Interviewer: The target is a hemerythrin-like domain-containing protein from Myxococcota, with this sequence: MSRPEALALQRTLTRSYPDEVSVIQTYREQHRKALEIAERLVAASDAAEDAKATRRTLSELAGALRVHLAMEDRSLYPALAKHTDATIRGTATRFQKEMGGLSDALQDYSQRWTSTAIAGDWAGFRSETRAIVRALDERIRREERELYPLL
The binder is a nanobody, and the first parent is this one: QVQLVESGGGSVQAGGSLRLSCAASGYTGNLFNMGWFRQAPGKEREGVAALITIRSSTYYADSVKGRFTVSLDNAKNTVYLQMNSLKPEDTALYYCAAGSYKIGRVLGPEEYDYWGQGTQVTVSA

Modelled complex:
Amino acid sequence: MSRPEALALQRTLTRSYPDEVSVIQTYREQHRKALEIAERLVAASDAAEDAKATRRTLSELAGALRVHLAMEDRSLYPALAKHTDATIRGTATRFQKEMGGLSDALQDYSQRWTSTAIAGDWAGFRSETRAIVRALDERIRREERELYPLL
Amino acid sequence: QVQLVESGGGSVQAGGSLRLSCAASGYTGNLFNMGWFRQAPGKEREGVAALITIRSSTYYADSVKGRFTVSLDNAKNTVYLQMNSLKPEDTALYYCAAGSYKIGRVLGPEEYDYWGQGTQVTVSA
């Protein structure tokens, strides 16, 4: 493989195509929408008035994040772990180790907190909801502040 | 980079107590589970206690239930293992570990990505 061909291949692997920038803009919009739902869920947990309505808000958040986190965890992060730029590889690998558990934590949280469970323990639900939303908020901030600008 | 440094090991007679500390530096958000593991000479490393941070839940190996307590001081970013009623069979090198949240085996060493260097606990008869 000649030197020009090696450079072209490397650029293809590291940049792929303009759609990576478009994908990041899509992720930012998904982040904004997820945080709006999360704010409503925290407010509902504080009000402690309507477990069925609160469960519907929880399901809305879980649905919005299930697809988003799967795309990041199963597509974006593995691709970035193979990036030619060492800073991007290192940041992506570190973030996946540090925050890759959010999808599993969200799944467990959603399975535990049925409307009946919420009605039976608003204080526990409020506490765990705040912990989940804090983890989501931190992942979003770190991705948008520290990872996405490198791309 | 998460770095873990254990301290508090030492020698104690059976029936005694020790408190191990694990100072964490770097990112250790609430999606990290924290664990204590131990390895005696000639044996495999085994899970002793775990803290599921996002749920504030603790788990213990059967051999230490009622005697050991794991806790977290968020202000100091330090995980503790309080070990009471120590027995000679508790003699081992004790490791602190941290790993991202996963469904399932919280006492399995394969679930943890970051490890300290270990602190020795020796319990004499």
Residues are numbered sequentially along each chain, and every gain, loss or neutral result discussed here is a computed estimate, not a measurement. The first design puts histidine in place of Tyr27. What does the tyrosine do?

Designer: Tyr27 sits in CDR1. Its ring packs on the target's Glu98, Met99, Glu138 and Arg142, and it hydrogen-bonds to Glu138. With histidine, the modelled interaction gets far weaker, and the parent stays. The model settles on no reliable pose, so the contacts can't say why.

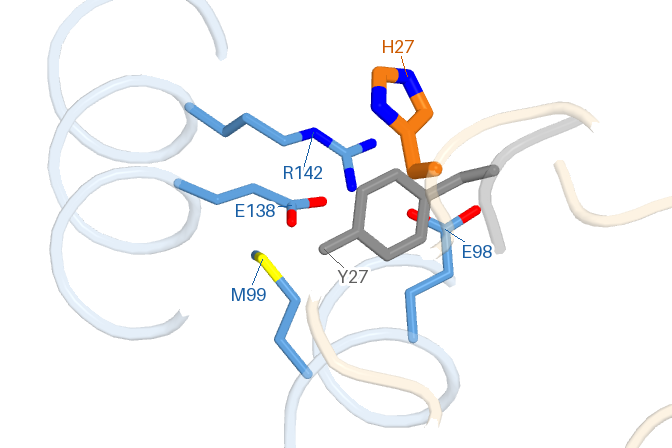
Histidine in place of Tyr27, near the target's Glu98, Met99, Glu138 and Arg142; the old side chain is gray, the new one orange and the target's residues blue. Only one of the repeated predictions is pictured each time, with dashes for its possible hydrogen bonds; only those that persist from model to model count as bonds in the text.

Interviewer: Next is tyrosine in place of Phe32, also in CDR1. What is there before?

Designer: Phe32 lays its ring against the target's Lys97 and Glu98. The mutation adds only a hydroxyl, yet the modelled interaction becomes far weaker and the parent is kept. No trustworthy pose emerges. Possibly the added polar group is poorly accommodated where a plain ring fits.

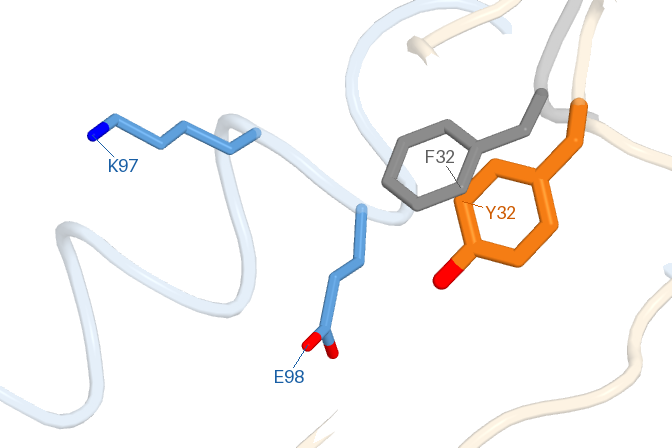
Tyrosine in place of Phe32, beside the target's Lys97 and Glu98.

Interviewer: Now two mutations together: alanine in place of Gly29 in CDR1, and leucine in place of Ile103 in CDR3.

Designer: Gly29 has no steady contact with the target, while Ile103 packs on the target's Asp104 and Asp108. This time the modelled interaction gets stronger, and the design becomes the parent. Ala29 packs on the target's Arg134 and Glu138, and its backbone hydrogen-bonds to Glu138. Leu103 holds no steady contact. The pose shifts too, bringing the binder's Asn30 onto the target's Met99 and Ala135. Alanine's small methyl group probably helps, but the two mutations aren't separated.

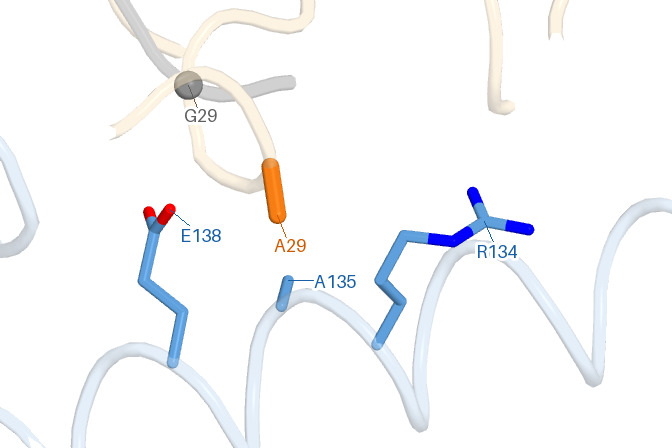
Alanine in place of Gly29, near the target's Arg134, Ala135 and Glu138.

Interviewer: The following design has four: phenylalanine in place of Asn30, leucine in place of Phe32, glycine in place of Ser56 and glycine in place of Tyr101. What do they replace?

Designer: Asn30 packs on the target's Met99 and Ala135, and hydrogen-bonds to Glu138 and to the backbone of Ala135. Phe32 now packs on the target's Ala105 and Ala135. Ser56, in CDR2, only grazes Glu128. Tyr101, in CDR3, packs on Gly101, Asp104, Ala105 and Asp108, with a hydrogen bond to Asp108. The combination makes the modelled interaction far weaker, so the parent remains. There is no dependable pose to read. Losing Asn30's polar group and Tyr101's whole side chain may both hurt, though the blame can't be divided.

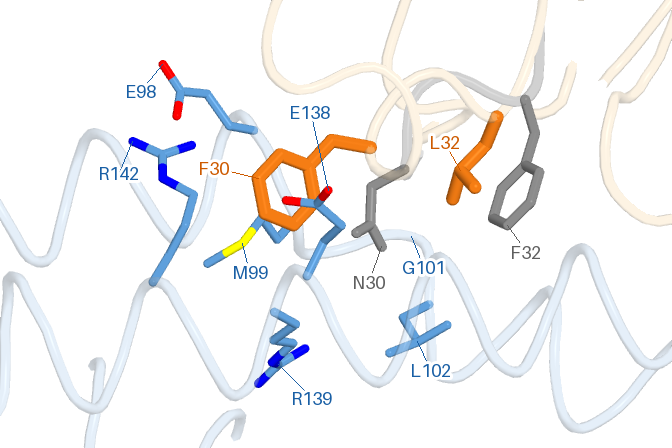
Phenylalanine in place of Asn30 and leucine in place of Phe32, with the target's Glu98, Met99, Gly101, Leu102, Glu138, Arg139 and Arg142.

Interviewer: What about glutamate in place of Arg55, in CDR2?

Designer: Arg55 forms a salt bridge with the target's Asp108, and also packs on Arg112, a like charge. Reversing its charge leaves the modelled interaction far weaker, and the parent is unchanged. The new pose is unreliable, but a negative charge near Asp108 would be expected to repel it.

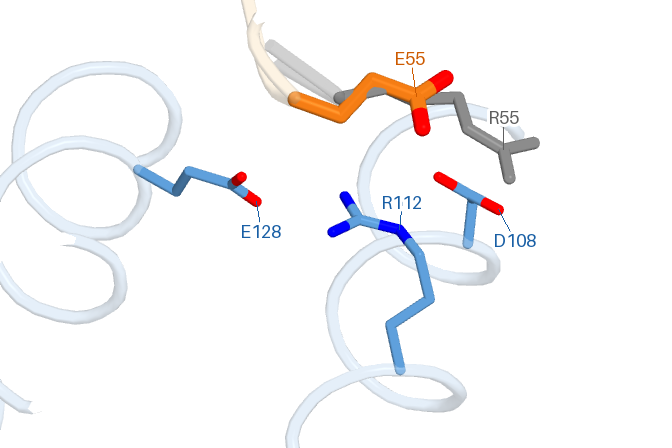
Glutamate in place of Arg55, laid onto the earlier design's pose near the target's Asp108, Arg112 and Glu128.

Interviewer: Then phenylalanine in place of Tyr114, in CDR3.

Designer: Tyr114 packs on the target's Glu98 and hydrogen-bonds to it. Without the hydroxyl, the modelled interaction gets stronger, and Phe114 enters the parent. The hydrogen bond goes, but the ring now packs on both Lys97 and Glu98, and the binder's Val2 and Leu31 also reach Glu98. The broader packing probably outweighs the lost bond.

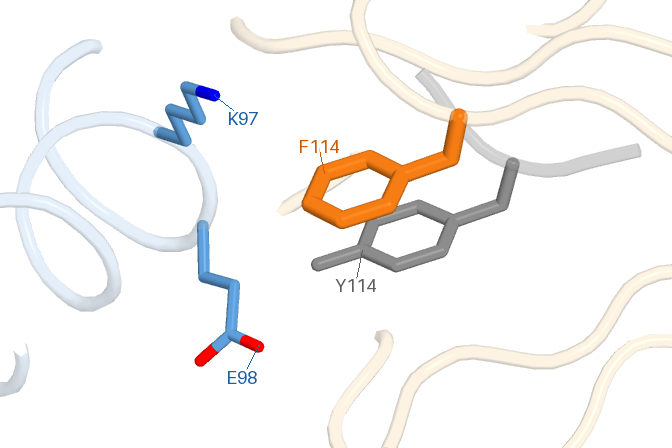
Phenylalanine in place of Tyr114, against the target's Lys97 and Glu98.

Interviewer: The next design combines tyrosine in place of Ala29 with phenylalanine in place of Tyr101.

Designer: Ala29 still packs on the target's Arg134 and Glu138, with its backbone bonded to Glu138. Tyr101 still packs on Gly101, Asp104, Ala105 and Asp108, and hydrogen-bonds to Asp108. The modelled interaction turns far weaker, and the parent holds. Tyr29 keeps the packing but loses the backbone hydrogen bond; Phe101 loses its bond to Asp108 and its contact with Gly101. Bulk at 29 and the missing hydroxyl at 101 are both plausible causes.

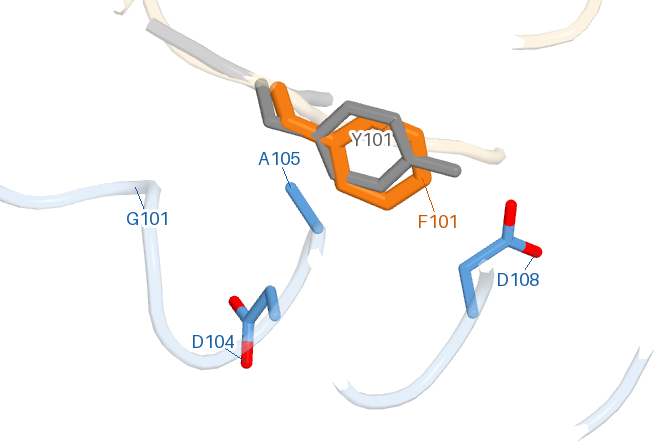
Phenylalanine in place of Tyr101, near the target's Gly101, Asp104, Ala105 and Asp108.

Interviewer: Another four: asparagine in place of Ala29, histidine in place of Ile54, glutamate in place of Arg55 and glutamine in place of Asp113.

Designer: Ala29 and Arg55 have the roles already described. Ile54, in CDR2, lightly touches the target's Arg112, Glu128 and Ile132, and Asp113, in CDR3, packs on Lys97. Once more the modelled interaction is far weaker, and the parent stays. No pose is dependable. Glutamate at 55 also fails alone in an earlier parent, so its charge is a likely contributor; the others can't be judged.

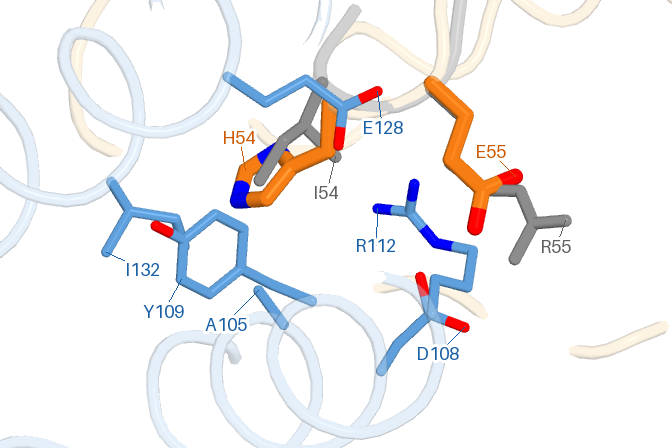
Histidine in place of Ile54 and glutamate in place of Arg55, laid onto the earlier design's pose near the target's Ala105, Asp108, Tyr109, Arg112, Glu128 and Ile132.

Interviewer: And arginine in place of Tyr27, asparagine in place of Leu31, asparagine in place of Ser100 and lysine in place of Phe114?

Designer: In this parent Tyr27 packs on the target's Glu138 and Arg142, Leu31 on Glu98, and Phe114 on Lys97 and Glu98. Ser100, in CDR3, makes only slight contact with Lys97, Glu98 and Gly101. The modelled interaction gets far weaker, no clear pose appears, and the parent survives. New positive charges near the target's Arg142 and Lys97 may contribute.

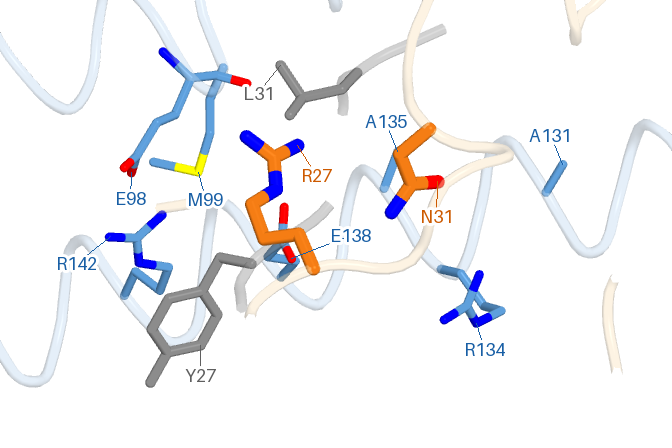
Arginine in place of Tyr27 and asparagine in place of Leu31, laid onto the earlier design's pose near the target's Glu98, Met99, Ala131, Arg134, Ala135, Glu138 and Arg142.

Interviewer: Now glycine in place of Ala29, isoleucine in place of Asn30, serine in place of Leu103 and tyrosine in place of Phe114.

Designer: Ala29, Asn30 and Phe114 make the contacts already named, while Leu103 just brushes the target's Asp108. The modelled interaction gets weaker, and the parent is retained. Gly29 has no steady contact. Ile30 packs on Ala131 and Ala135 without any hydrogen bond, Ser103 gains one to Asp108, and Tyr114 only skims Lys97. The pose shifts as well. Lost polar contacts at 30 are one likely factor among four mutations.

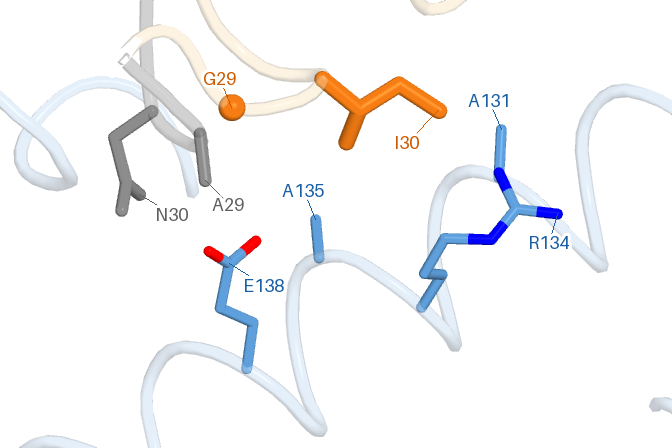
Isoleucine in place of Asn30 and glycine in place of Ala29, with the old binder laid onto the new pose near the target's Ala131, Arg134, Ala135 and Glu138.

Interviewer: Asparagine in place of Ile52, in CDR2, comes alone. Does Ile52 touch the target?

Designer: Not steadily, and neither does Asn52. The modelled interaction is about the same, so the parent is kept. Around it, the binder's Phe32 gains the target's Gly101 and Leu102, while Tyr101 loses Asp108. Those changes may roughly cancel.

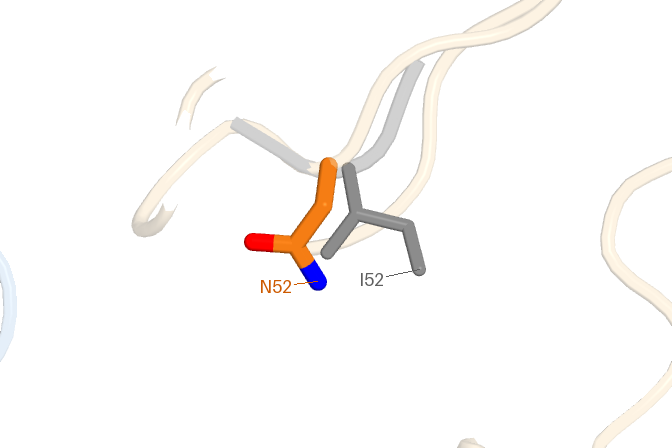
Asparagine in place of Ile52, with no target residue close enough to be drawn.

Interviewer: Next, tryptophan in place of Tyr27 with glycine in place of Ala29.

Designer: Tyr27 packs on the target's Glu138 and Arg142; Ala29 packs on Arg134 and Glu138. The pair makes the modelled interaction weaker, and the parent stands. Trp27 finds no steady contact, and Gly29 keeps its backbone bond to Glu138 but not the packing. Both losses could matter.

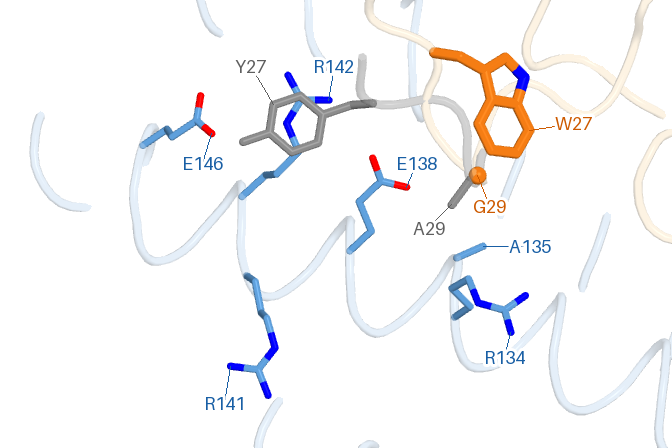
Glycine in place of Ala29 and tryptophan in place of Tyr27, near the target's Arg134, Ala135, Glu138, Arg141, Arg142 and Glu146.

Interviewer: Histidine in place of Tyr27 returns, with asparagine in place of Ile52, alanine in place of Gly99 and serine in place of Gly108, the last two in CDR3.

Designer: Of the four old residues, only Tyr27 touches the target, at Glu138 and Arg142. Here the modelled interaction gets stronger, and all four mutations join the parent. His27 packs on Arg142 alone, and the other three still make no steady contact. Phe32 gains the target's Gly101 and Leu102, and Ile54 gains Ala131. The contacts don't show which mutation helps, or why histidine is accepted here and not in the first parent.

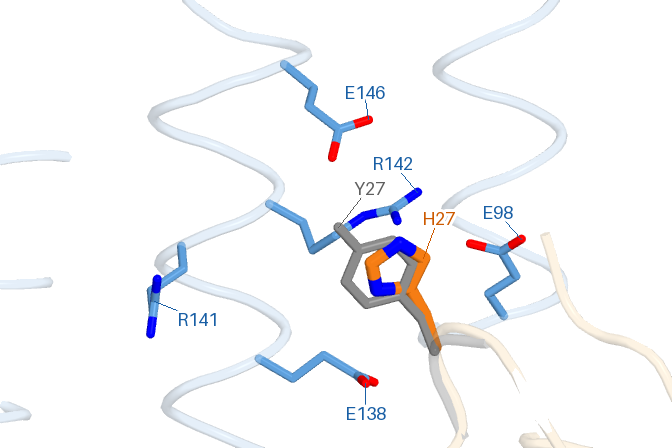
Histidine in place of Tyr27, near the target's Glu98, Glu138, Arg141, Arg142 and Glu146.

Interviewer: From there: tyrosine in place of His27, leucine in place of Ala29, isoleucine in place of Asn30 and tyrosine in place of Phe32.

Designer: Phe32 now packs on the target's Gly101, Leu102, Ala105 and Ala135; the other three keep their contacts. The modelled interaction falls to far weaker, and the parent remains. Tyr27 still packs on Arg142, but Leu29 has no steady contact. Ile30 packs on Ala131, Arg134 and Ala135 without hydrogen bonds, and Tyr32 trades its packing for a bond to Glu98's backbone. Swapping polar for greasy at 30, and the reverse at 32, probably suits neither site.

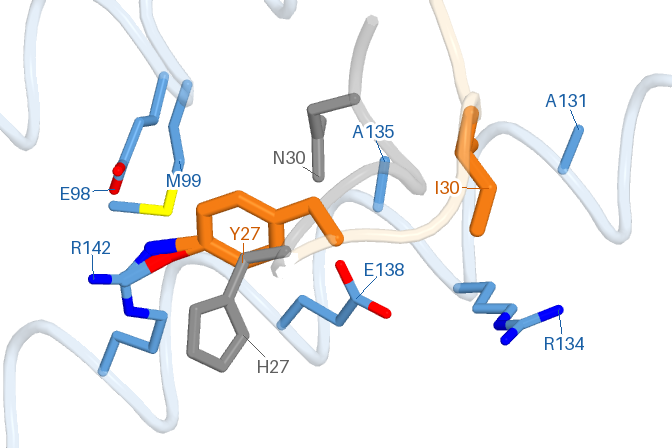
Isoleucine in place of Asn30 and tyrosine in place of His27, with the old binder laid onto the new pose near the target's Glu98, Met99, Ala131, Arg134, Ala135, Glu138 and Arg142.

Interviewer: And serine in place of Arg55?

Designer: Arg55 now packs on the target's Arg112 with like charges close, and no longer holds the Asp108 salt bridge. Serine leaves the modelled interaction about the same, so the parent keeps Arg55. Ser55 still packs on Arg112. Relief from the like charge may offset the smaller side chain.

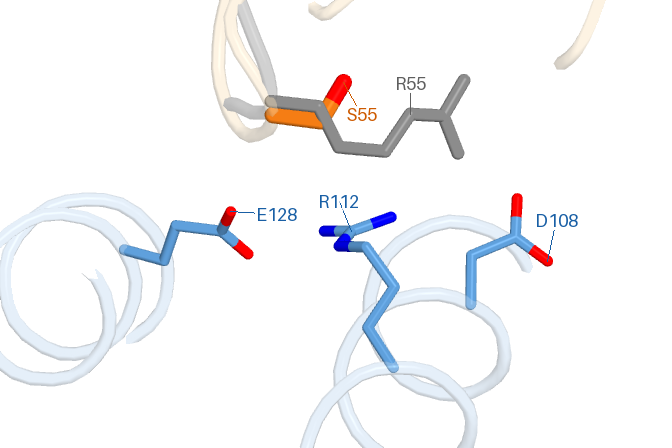
Serine in place of Arg55, near the target's Asp108, Arg112 and Glu128.

Interviewer: Which design is best overall?

Designer: The one with His27, Asn52, Ala99 and Ser108 added to Ala29, Leu103 and Phe114. Its modelled interaction is far stronger than the starting design's. Its sequence is: QVQLVESGGGSVQAGGSLRLSCAASGHTANLFNMGWFRQAPGKEREGVAALNTIRSSTYYADSVKGRFTVSLDNAKNTVYLQMNSLKPEDTALYYCAAASYKLGRVLSPEEYDFWGQGTQVTVSA

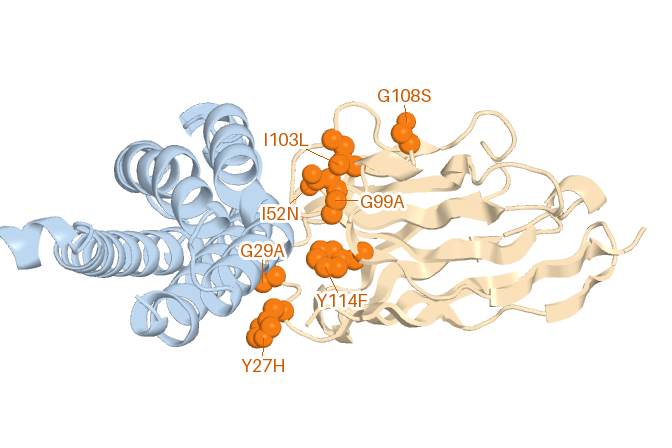
The whole final complex, with the target pale blue, the binder pale orange and the side chains that differ from the start as orange spheres.

Interviewer: So what does this target want from a binder?

Designer: The predictions favor a small alanine at 29, against the target's Arg134 and Glu138; glycine and larger residues appear only in weaker combinations. They favor polar Asn30, bonding to Glu138 and Ala135's backbone, over phenylalanine or isoleucine, though neither is tested alone. At 32 and 114 they favor a plain phenylalanine ring: tyrosine at 32 fails alone, and removing the hydroxyl at 114 helps alone. Tyr101 looks worth keeping, though its replacements are tested only in groups. In the final model Ser100 bonds to the backbone of the target's Gly100 and Gly101, and Lys102 forms a salt bridge with Asp108. Position 55 tolerates arginine or serine, but glutamate is best avoided. Position 27 depends on its surroundings, so histidine there deserves caution.